# A minibinder against Toll-like receptor 3

The target was Toll-like receptor 3 from Xenopus tropicalis, a member of the innate immune receptor family that senses double-stranded RNA. The site combined short helices, loops and a strand, offering both hydrophobic side chains and exposed backbone.

Target sequence, possibly only part of the receptor: MGQLWLSLHILYAIYGMSLVAGNPCKITEDLTADCSHLKLSAIPSDLPRNIKALDLSHNQLKKLPAANLSVYDQLERLDAGFNTLHQFEPALCKQLLMLKTLNLEHNEFTKISENDFTFCVHLSELHLASNGISNIDGNPFEKLENLLFLDMSHNKMISTALGNKQQLNNLKELYLNSNKISKLNKEAFEFLANTSLQKLDLSSNPLTEILHQIRIT

Starting binder, three helices in 69 residues: DEYEETLEWLKKNGKKNKMSVARLILKELLKELGLDDVDDLSDDEVLELFAEIIAKNQEIQKKKEEEKK

Computed backbone of the complex, before any changes:
């Protein structure tokens, strides 16, 4: 009897199965599911549906399927930083009507597609730092009227224009440091001037050639 | 010329709220030169400096495109 119970307990620990939950994540009292640093290749099943935050950071995820995440409709924060994501599924946000913070930093995105964030209308923070983003298709941020914070640092952007008709009127902070920004045309200026920015970081971009040719007195 | 066309465009399309953002942009651009004191500039001086930066940048980009050919 005791040997059989011990063996079953060990099997549950090894395979992440339990009689109670069967998930490897730590659930806190503030309804945060900490699934970070677990070498996950798929989103865990059987998380509590009422979680307000899901931390999937520092795993091996290749995608965030809307079908696996849409049930967490009270989610306010999703952290998927430090994974191997290269494509965002726009339907993800369709059912996540409370989602305010989306962290996709340190992934493998090379572009932002036109509809990637169309349904993420309640976002206030979007973190896209440390990807390989060099291309913005269409106007992917057009519907993000509540966005206050956008981090695009450590990418491969060549301009500050994040689309051709974007109106991020409430944007307060924009990080574009450590990119390849060398184009400062009227379109790029018009984009920034239509915001309410309080913080802009353009450091570590190839702008030195222009600045050394400007007479400053 | 490109500077004067850019300056006229900026003056026509400028809004008062855009001047505070324009000063923020200019401050960030000049930070690496140690010259981020743009609050002493008039609105016209800010727009003139922006027109110079934009026109020079366009000149530099055009030269780089010609060198790739």
């Amino acid at each position: 009897m005791g040997q059989l119970w011990l063996s079953l307990h060990i099997l549950y620990a090894i395979y992440g199965m339990s009689l109670v939950a069967g998930n490897p994540c730590k659930i806190t009292e503030d309804l945060t599911a900490d699934c970070s640093h677990l070498k996950l290749s798929a989103i865990p099943s059987d998380l509590p549906r009422n979680i307000k935050a899901l931390d999937l950071s520092h795993n091996q995820l290749k995608k965030l399927p809307a079908a696996n995440l849409s049930v967490y409709d009270q989610l306010e924060r999703l952290d998927a930083g430090f994974n191997t994501l290269h494509q965002f599924e726009p339907a993800l946000c369709k059912q996540l009507l409370m989602l305010k913070t989306l962290n996709l930093e340190h992934n493998e995105f090379t572009k932002i597609s036109e509809n990637d964030f169309t349904f993420c209308v309640h976002l206030s923070e979007l973190h896209l730092a440390s990807n390989g983003i060099s291309n913005i298709d269409g106007n992917p941020f057009e519907k993000l009227e509540n966005l206050l914070f956008l981090d695009m640092s450590h990418n491969k952007m060549i301009s500050t224009a994040l689309g051709n008709k974007q109106q991020l009127n409430n944007l307060k902070e924009l990080y574009l440091n450590s990119n390849k920004i060398s184009k400062l045309n009227k379109e790029a200026f018009e984009f920034l001037a239509n915001t309410s920015l309080q913080k802009l970081d353009l450091s570590s971009n190839p702008l030195t050639e222009i600045l050394h040719q400007i007479r400053i007195t | 010329d490109e500077y004067e066309e850019t300056l006229e465009w900026l003056k026509k399309n400028g809004k008062k709220n855009k001047m505070s953002v324009a000063r923020l942009i200019l401050k960030e651009l000049l930070k690496e030169l140690g010259l981020d004191d743009v609050d002493d500039l008039s609105d016209d001086e800010v727009l003139e400096l922006f027109a110079e930066i934009i026109a020079k940048n366009q000149e530099i980009q055009k030269k780089k495109e010609e060198e790739k050919k």

Binder helix 1 lay against target K186, F189 and E190. Helix 2 ran from target A193 along the K199–D201 strand, and helix 3 covered S182–K186 and E209–I214. Below, residues numbered up to 69 belong to the binder and higher numbers to the target.

Every structure and outcome here came from a model's prediction, and none was measured in a laboratory. Each mutant was made from the best design so far and compared with it.

## The binder's helices across the site

The V21F+I53M mutant was predicted to bind far worse than the start. V21 had rested on target A193 and I53 on target I214, but the mutant had no reliable placement. A bulky ring may have crowded the surface near A193, though the two changes could not be separated.

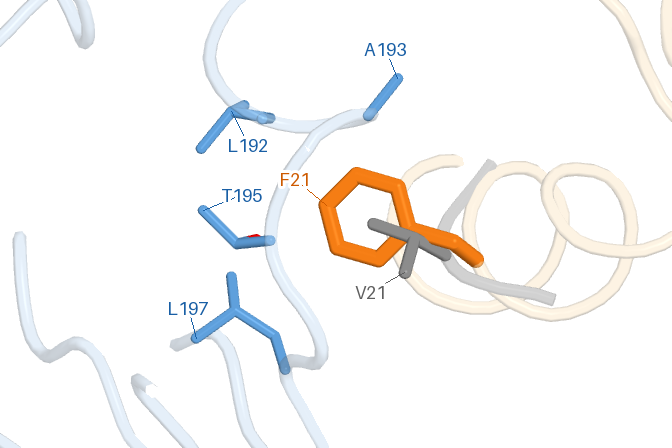
V21F near target L192, A193, T195 and L197, with the old side chain gray, the new one orange and target residues blue. Dashes in these pictures mark polar contacts in a single prediction; a bond that most other predictions lack is treated as absent in the text.

E28N ranked about level with the start, which stayed in place. E28 had hydrogen-bonded to the target's L202 backbone while sitting near the like charge of D201. Neutral asparagine removed that repulsion and bonded to the backbone of both L200 and L202. Binder L29 meanwhile traded target L202 for L211. The more appealing local chemistry brought no clear gain.

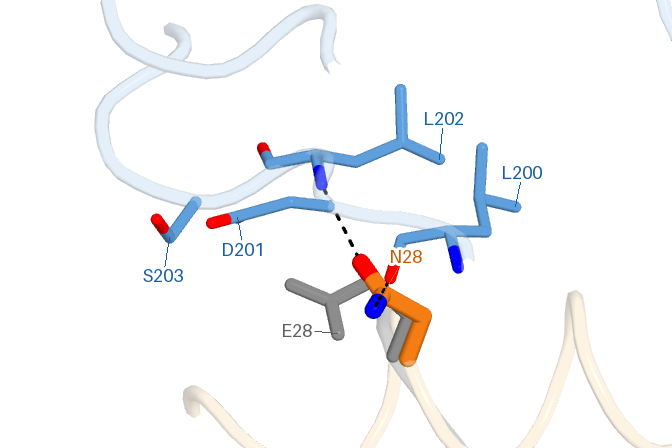
E28N beside target L200, D201, L202 and S203.

I54L was computed to be unfavorable. Isoleucine had packed against target N185 and K186, whereas leucine met L184 and N185, and several helix 2 contacts with L200–L202 disappeared. The two side chains are isomers, so the position of the branch probably mattered.

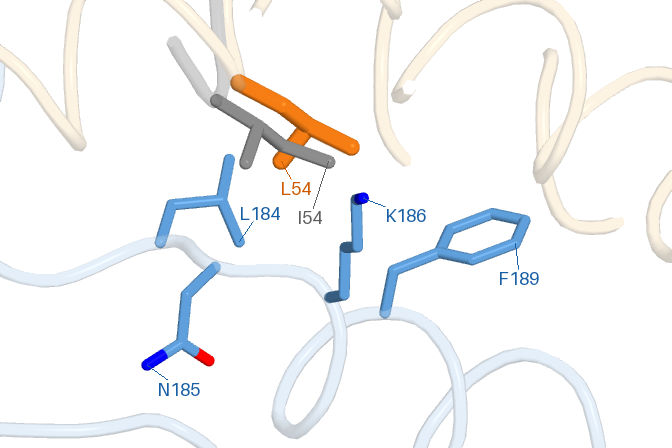
I54L among target L184, N185, K186 and F189.

With K18M+L49D, the design ranked far lower. K18 had lain on target A193 and L49 had only grazed I214; afterward, the model could not place the binder confidently. An aspartate near hydrophobic surface could be costly, but so could losing the lysine.

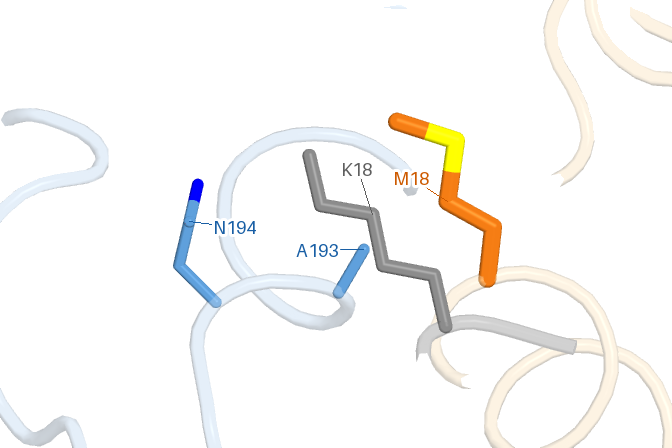
K18M near target A193 and N194.

L10F+K56M was predicted to destabilize the complex. F10 kept the leucine's contact with target F189, while M56 held Q213 but lost I210. Binder E52 also left target I214. Making this pair larger or less polar did not help, although neither change was tested alone.

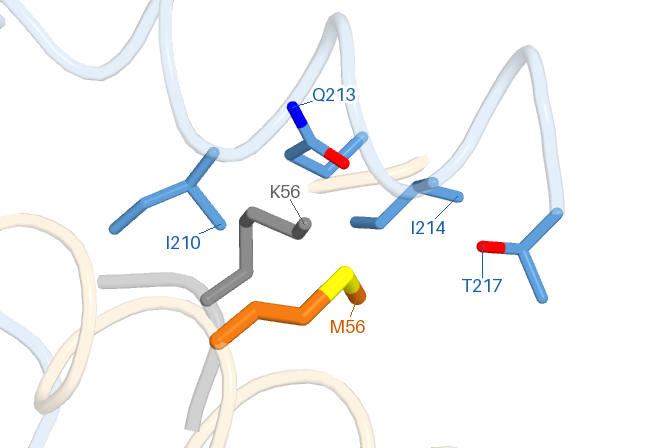
K56M with target I210, Q213, I214 and T217.

## The strand edge and the hydrophobic patch

The model ranked K18E+E28L far lower and gave it no dependable pose. One change reversed the charge beside target A193. The other removed the side chain that had hydrogen-bonded to target L202, a role leucine cannot fill. Either might explain the result.

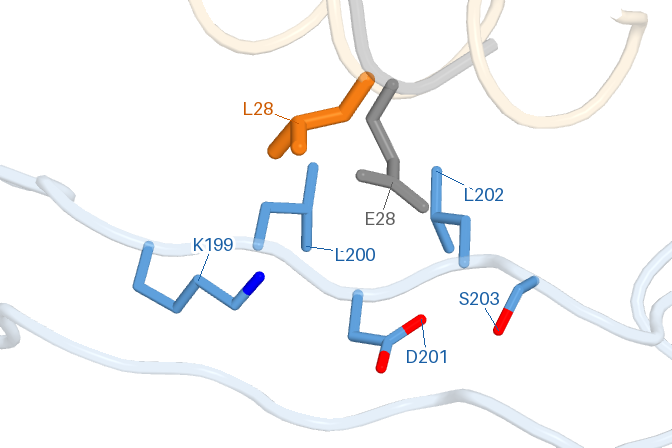
E28L, laid onto the earlier design's pose, beside target K199, L200, D201, L202 and S203.

S20T+E28N was predicted to bind better and became the best design so far. S20 had made no steady contact, and T20 just brushed target L197. N28 again bonded to the backbone of L200 and L202. Elsewhere, binder N17 gained a hydrogen bond to the target's T195 backbone, K15 reached A193 and W9 reached F189.

Since E28N alone had been neutral, S20T appeared to matter, by itself or together with N28. Its own contact was so light that it may have acted by repositioning the neighboring loop.

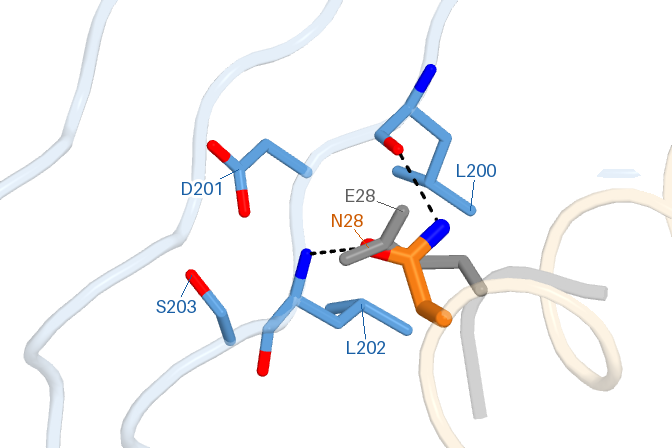
E28N, here paired with S20T, facing target L200, D201, L202 and S203.

On this new background, I25V was computed to be strongly unfavorable. I25 had reached target L184, L192 and L202, but valine touched only F189. Binder T6 and L10 also lost their contacts with K186 and F189. Valine is just one carbon smaller, which suggested that the leucine patch needed isoleucine's full reach.

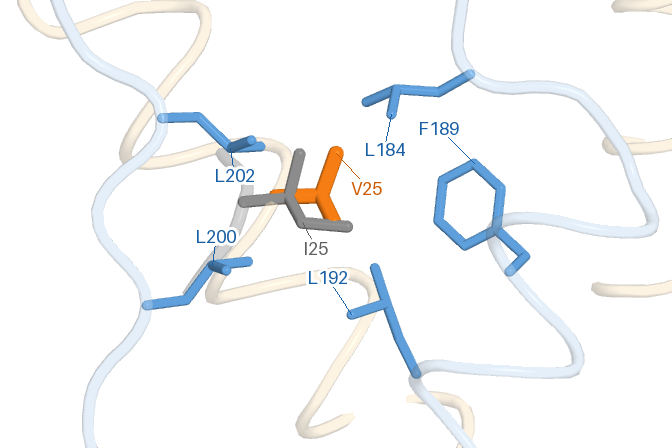
I25V amid target L184, F189, L192, L200 and L202.

L33I+I54V ranked lower. I33 kept target L211 but gave up H212, while V54 still touched N185. Farther away, binder N17 stopped packing on T195 and S196. Two conservative changes had apparently shifted the wider fit, though the share of each was unknown.

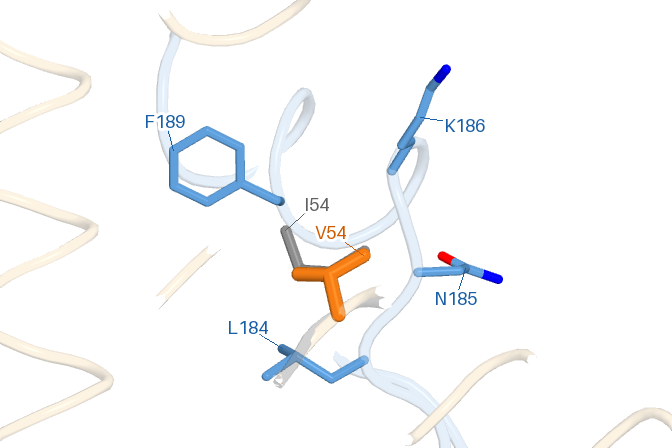
I54V next to target L184, N185, K186 and F189.

L24M left predicted binding essentially unchanged and was not kept. Methionine retained leucine's contacts with target L197, Q198 and L200 and added K199, while binder I25 lost L192. This position seemed to accept either hydrophobic side chain.

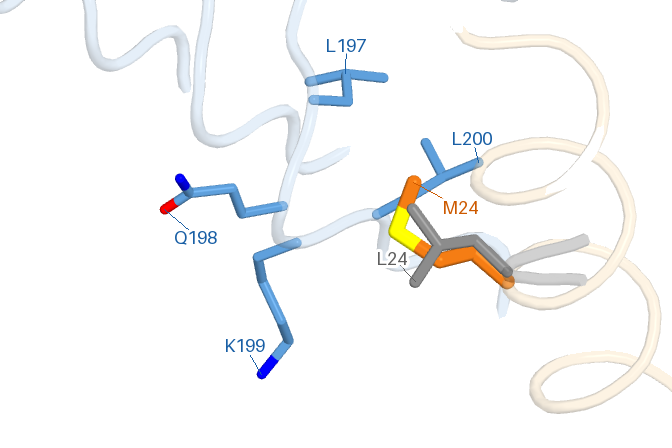
L24M along target L197, Q198, K199 and L200.

## Around target L184 and F189

A large destabilization was predicted for W9E+K56F, which had no trustworthy pose. W9 had covered target K186, F189 and E190, and K56 had lain on I214. Replacing a broad aromatic ring with an acid near E190 was a plausible cause, but the new ring at position 56 could also have interfered.

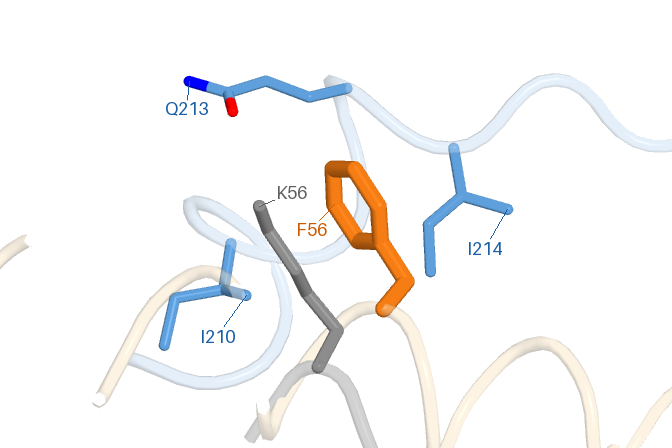
K56F near target I210, Q213 and I214.

N28E+N57S ranked much lower. Glutamate brought back the like charge beside target D201 and lacked asparagine's backbone hydrogen bonds. S57 bonded to the L184 backbone where N57 had packed on that residue, and binder Q58 and Q61 lost N185 and K183. Glutamate and asparagine had ranked alike in the starting design, so repulsion alone was an uncertain explanation.

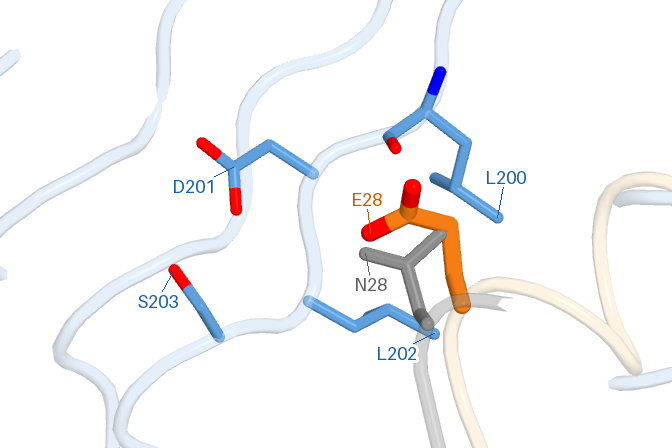
N28E opposite target L200, D201, L202 and S203.

F50M was computed to be favorable and joined S20T+E28N in the best design so far. Phenylalanine had touched target L184 and F189; methionine touched only F189. However, binder I25 now also packed on F189, and K15 on N194. A slimmer, more flexible side chain may have let its neighbors settle against the target.

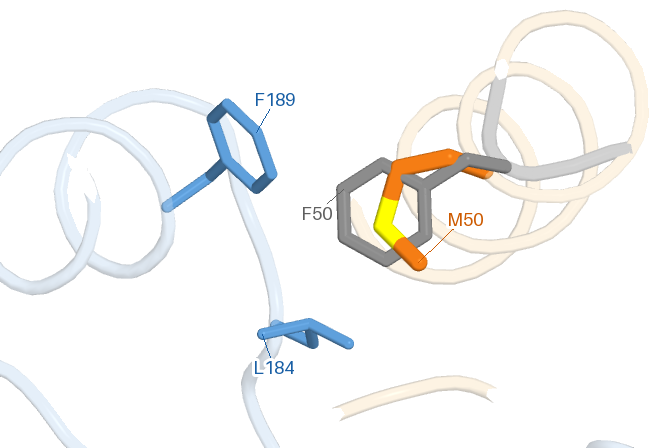
F50M beside target L184 and F189.

## The ends of helix 2 and the preceding loop

K18V was predicted to bind worse than this design. Both lysine and valine packed on target F189, but binder K15 lost A193 and N194, and N17 stopped packing on T195. Lysine's length or charge may have helped position the loop, since its direct contact did not explain the difference.

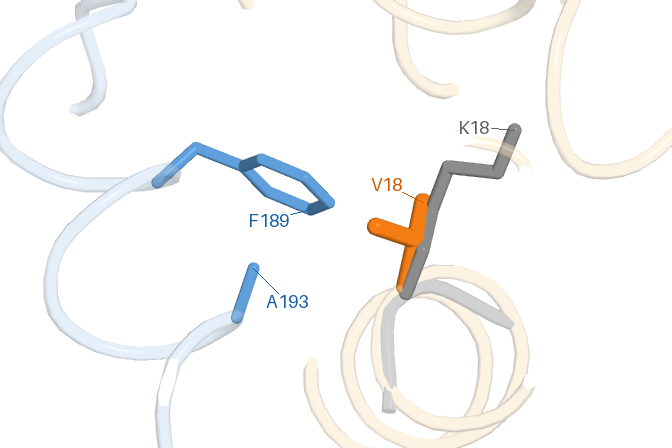
K18V near target F189 and A193.

For N17L, the prediction was a greatly destabilized complex. N17 had hydrogen-bonded to the backbone of target T195 and L197. Leucine, with no polar side-chain group, lay against F189 instead. Binder K18 picked up bonds to T195 and S196, but K15 lost its bond to N194. The rearranged loop apparently could not replace the asparagine's anchoring.

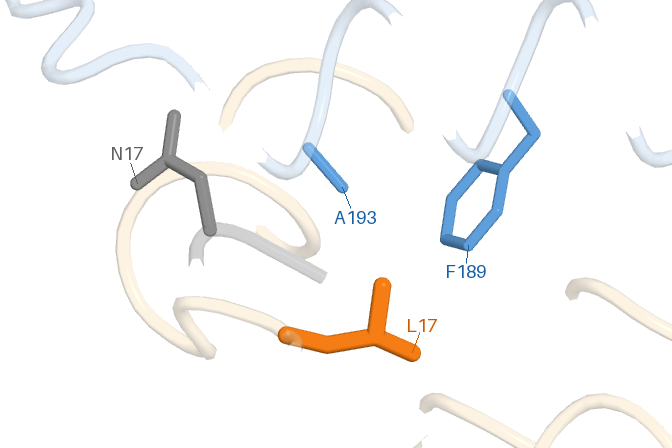
N17L, with the old binder laid onto the new pose, near target F189 and A193.

K18M+I25V ranked lower. M18 kept target F189 and added A193, while V25 kept F189 but lost L184 and L192. Binder N17 again lost its packing on T195. The retreat from the leucine patch echoed I25V alone, although the drop was smaller here and the different background prevented crediting M18 for that.

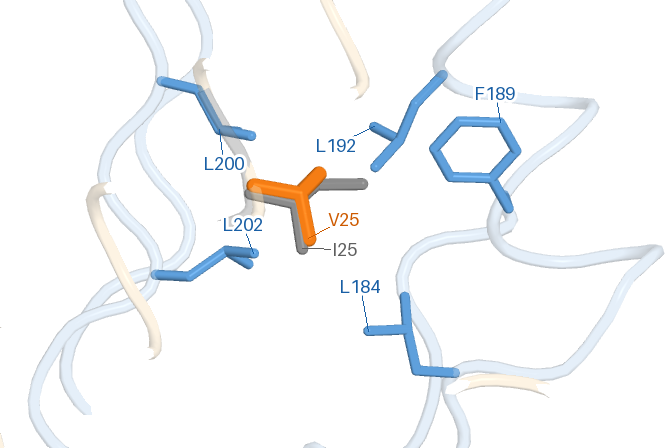
I25V, here paired with K18M, among target L184, F189, L192, L200 and L202.

E32H made little difference to the ranking and was not carried forward. Glutamate had only skimmed target S203, S204 and T208. Histidine packed on T208, while binder I60 lost I210. This peripheral position seemed to tolerate either side chain.

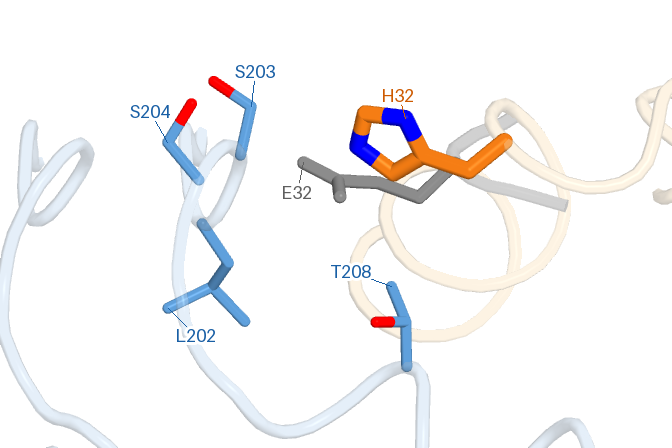
E32H by target L202, S203, S204 and T208.

## The whole interface

The best design overall carried S20T+E28N+F50M. It ranked far above the start, and its interface was predicted with confidence.

Final sequence: DEYEETLEWLKKNGKKNKMTVARLILKNLLKELGLDDVDDLSDDEVLELMAEIIAKNQEIQKKKEEEKK

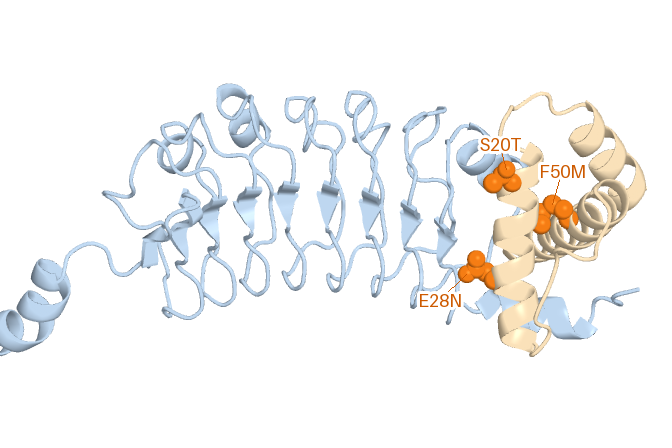
The final complex, with the target pale blue, the binder pale orange and side chains that differ from the start as orange spheres.

The predictions favored a closely fitted hydrophobic center on target L184, F189 and L192. Binder position 25 needed isoleucine's reach, position 50 did better with methionine than phenylalanine, and position 54 preferred isoleucine to leucine. W9 and V21 also covered this region, though they were changed only in pairs. Position 24 accepted leucine or methionine, and position 32 glutamate or histidine.

Around that center, the predictions favored neutral polar side chains facing exposed target backbone. N17 bonded to T195 and L197, and N28, favored in company with T20, bonded to L200 and L202. Lysine remained the preferred residue at position 18, as every mutant replacing it ranked lower.

The clearest things to avoid were shortening I25, putting leucine in place of N17, and swapping K18 or I54 for valine or leucine respectively. Paired changes added weaker warnings against bulky rings at positions 21 and 56 and acids at 9 and 49. Overall, the predictions favored side chains that fitted the hydrophobic patch while leaving the backbone hydrogen bonds on either side intact.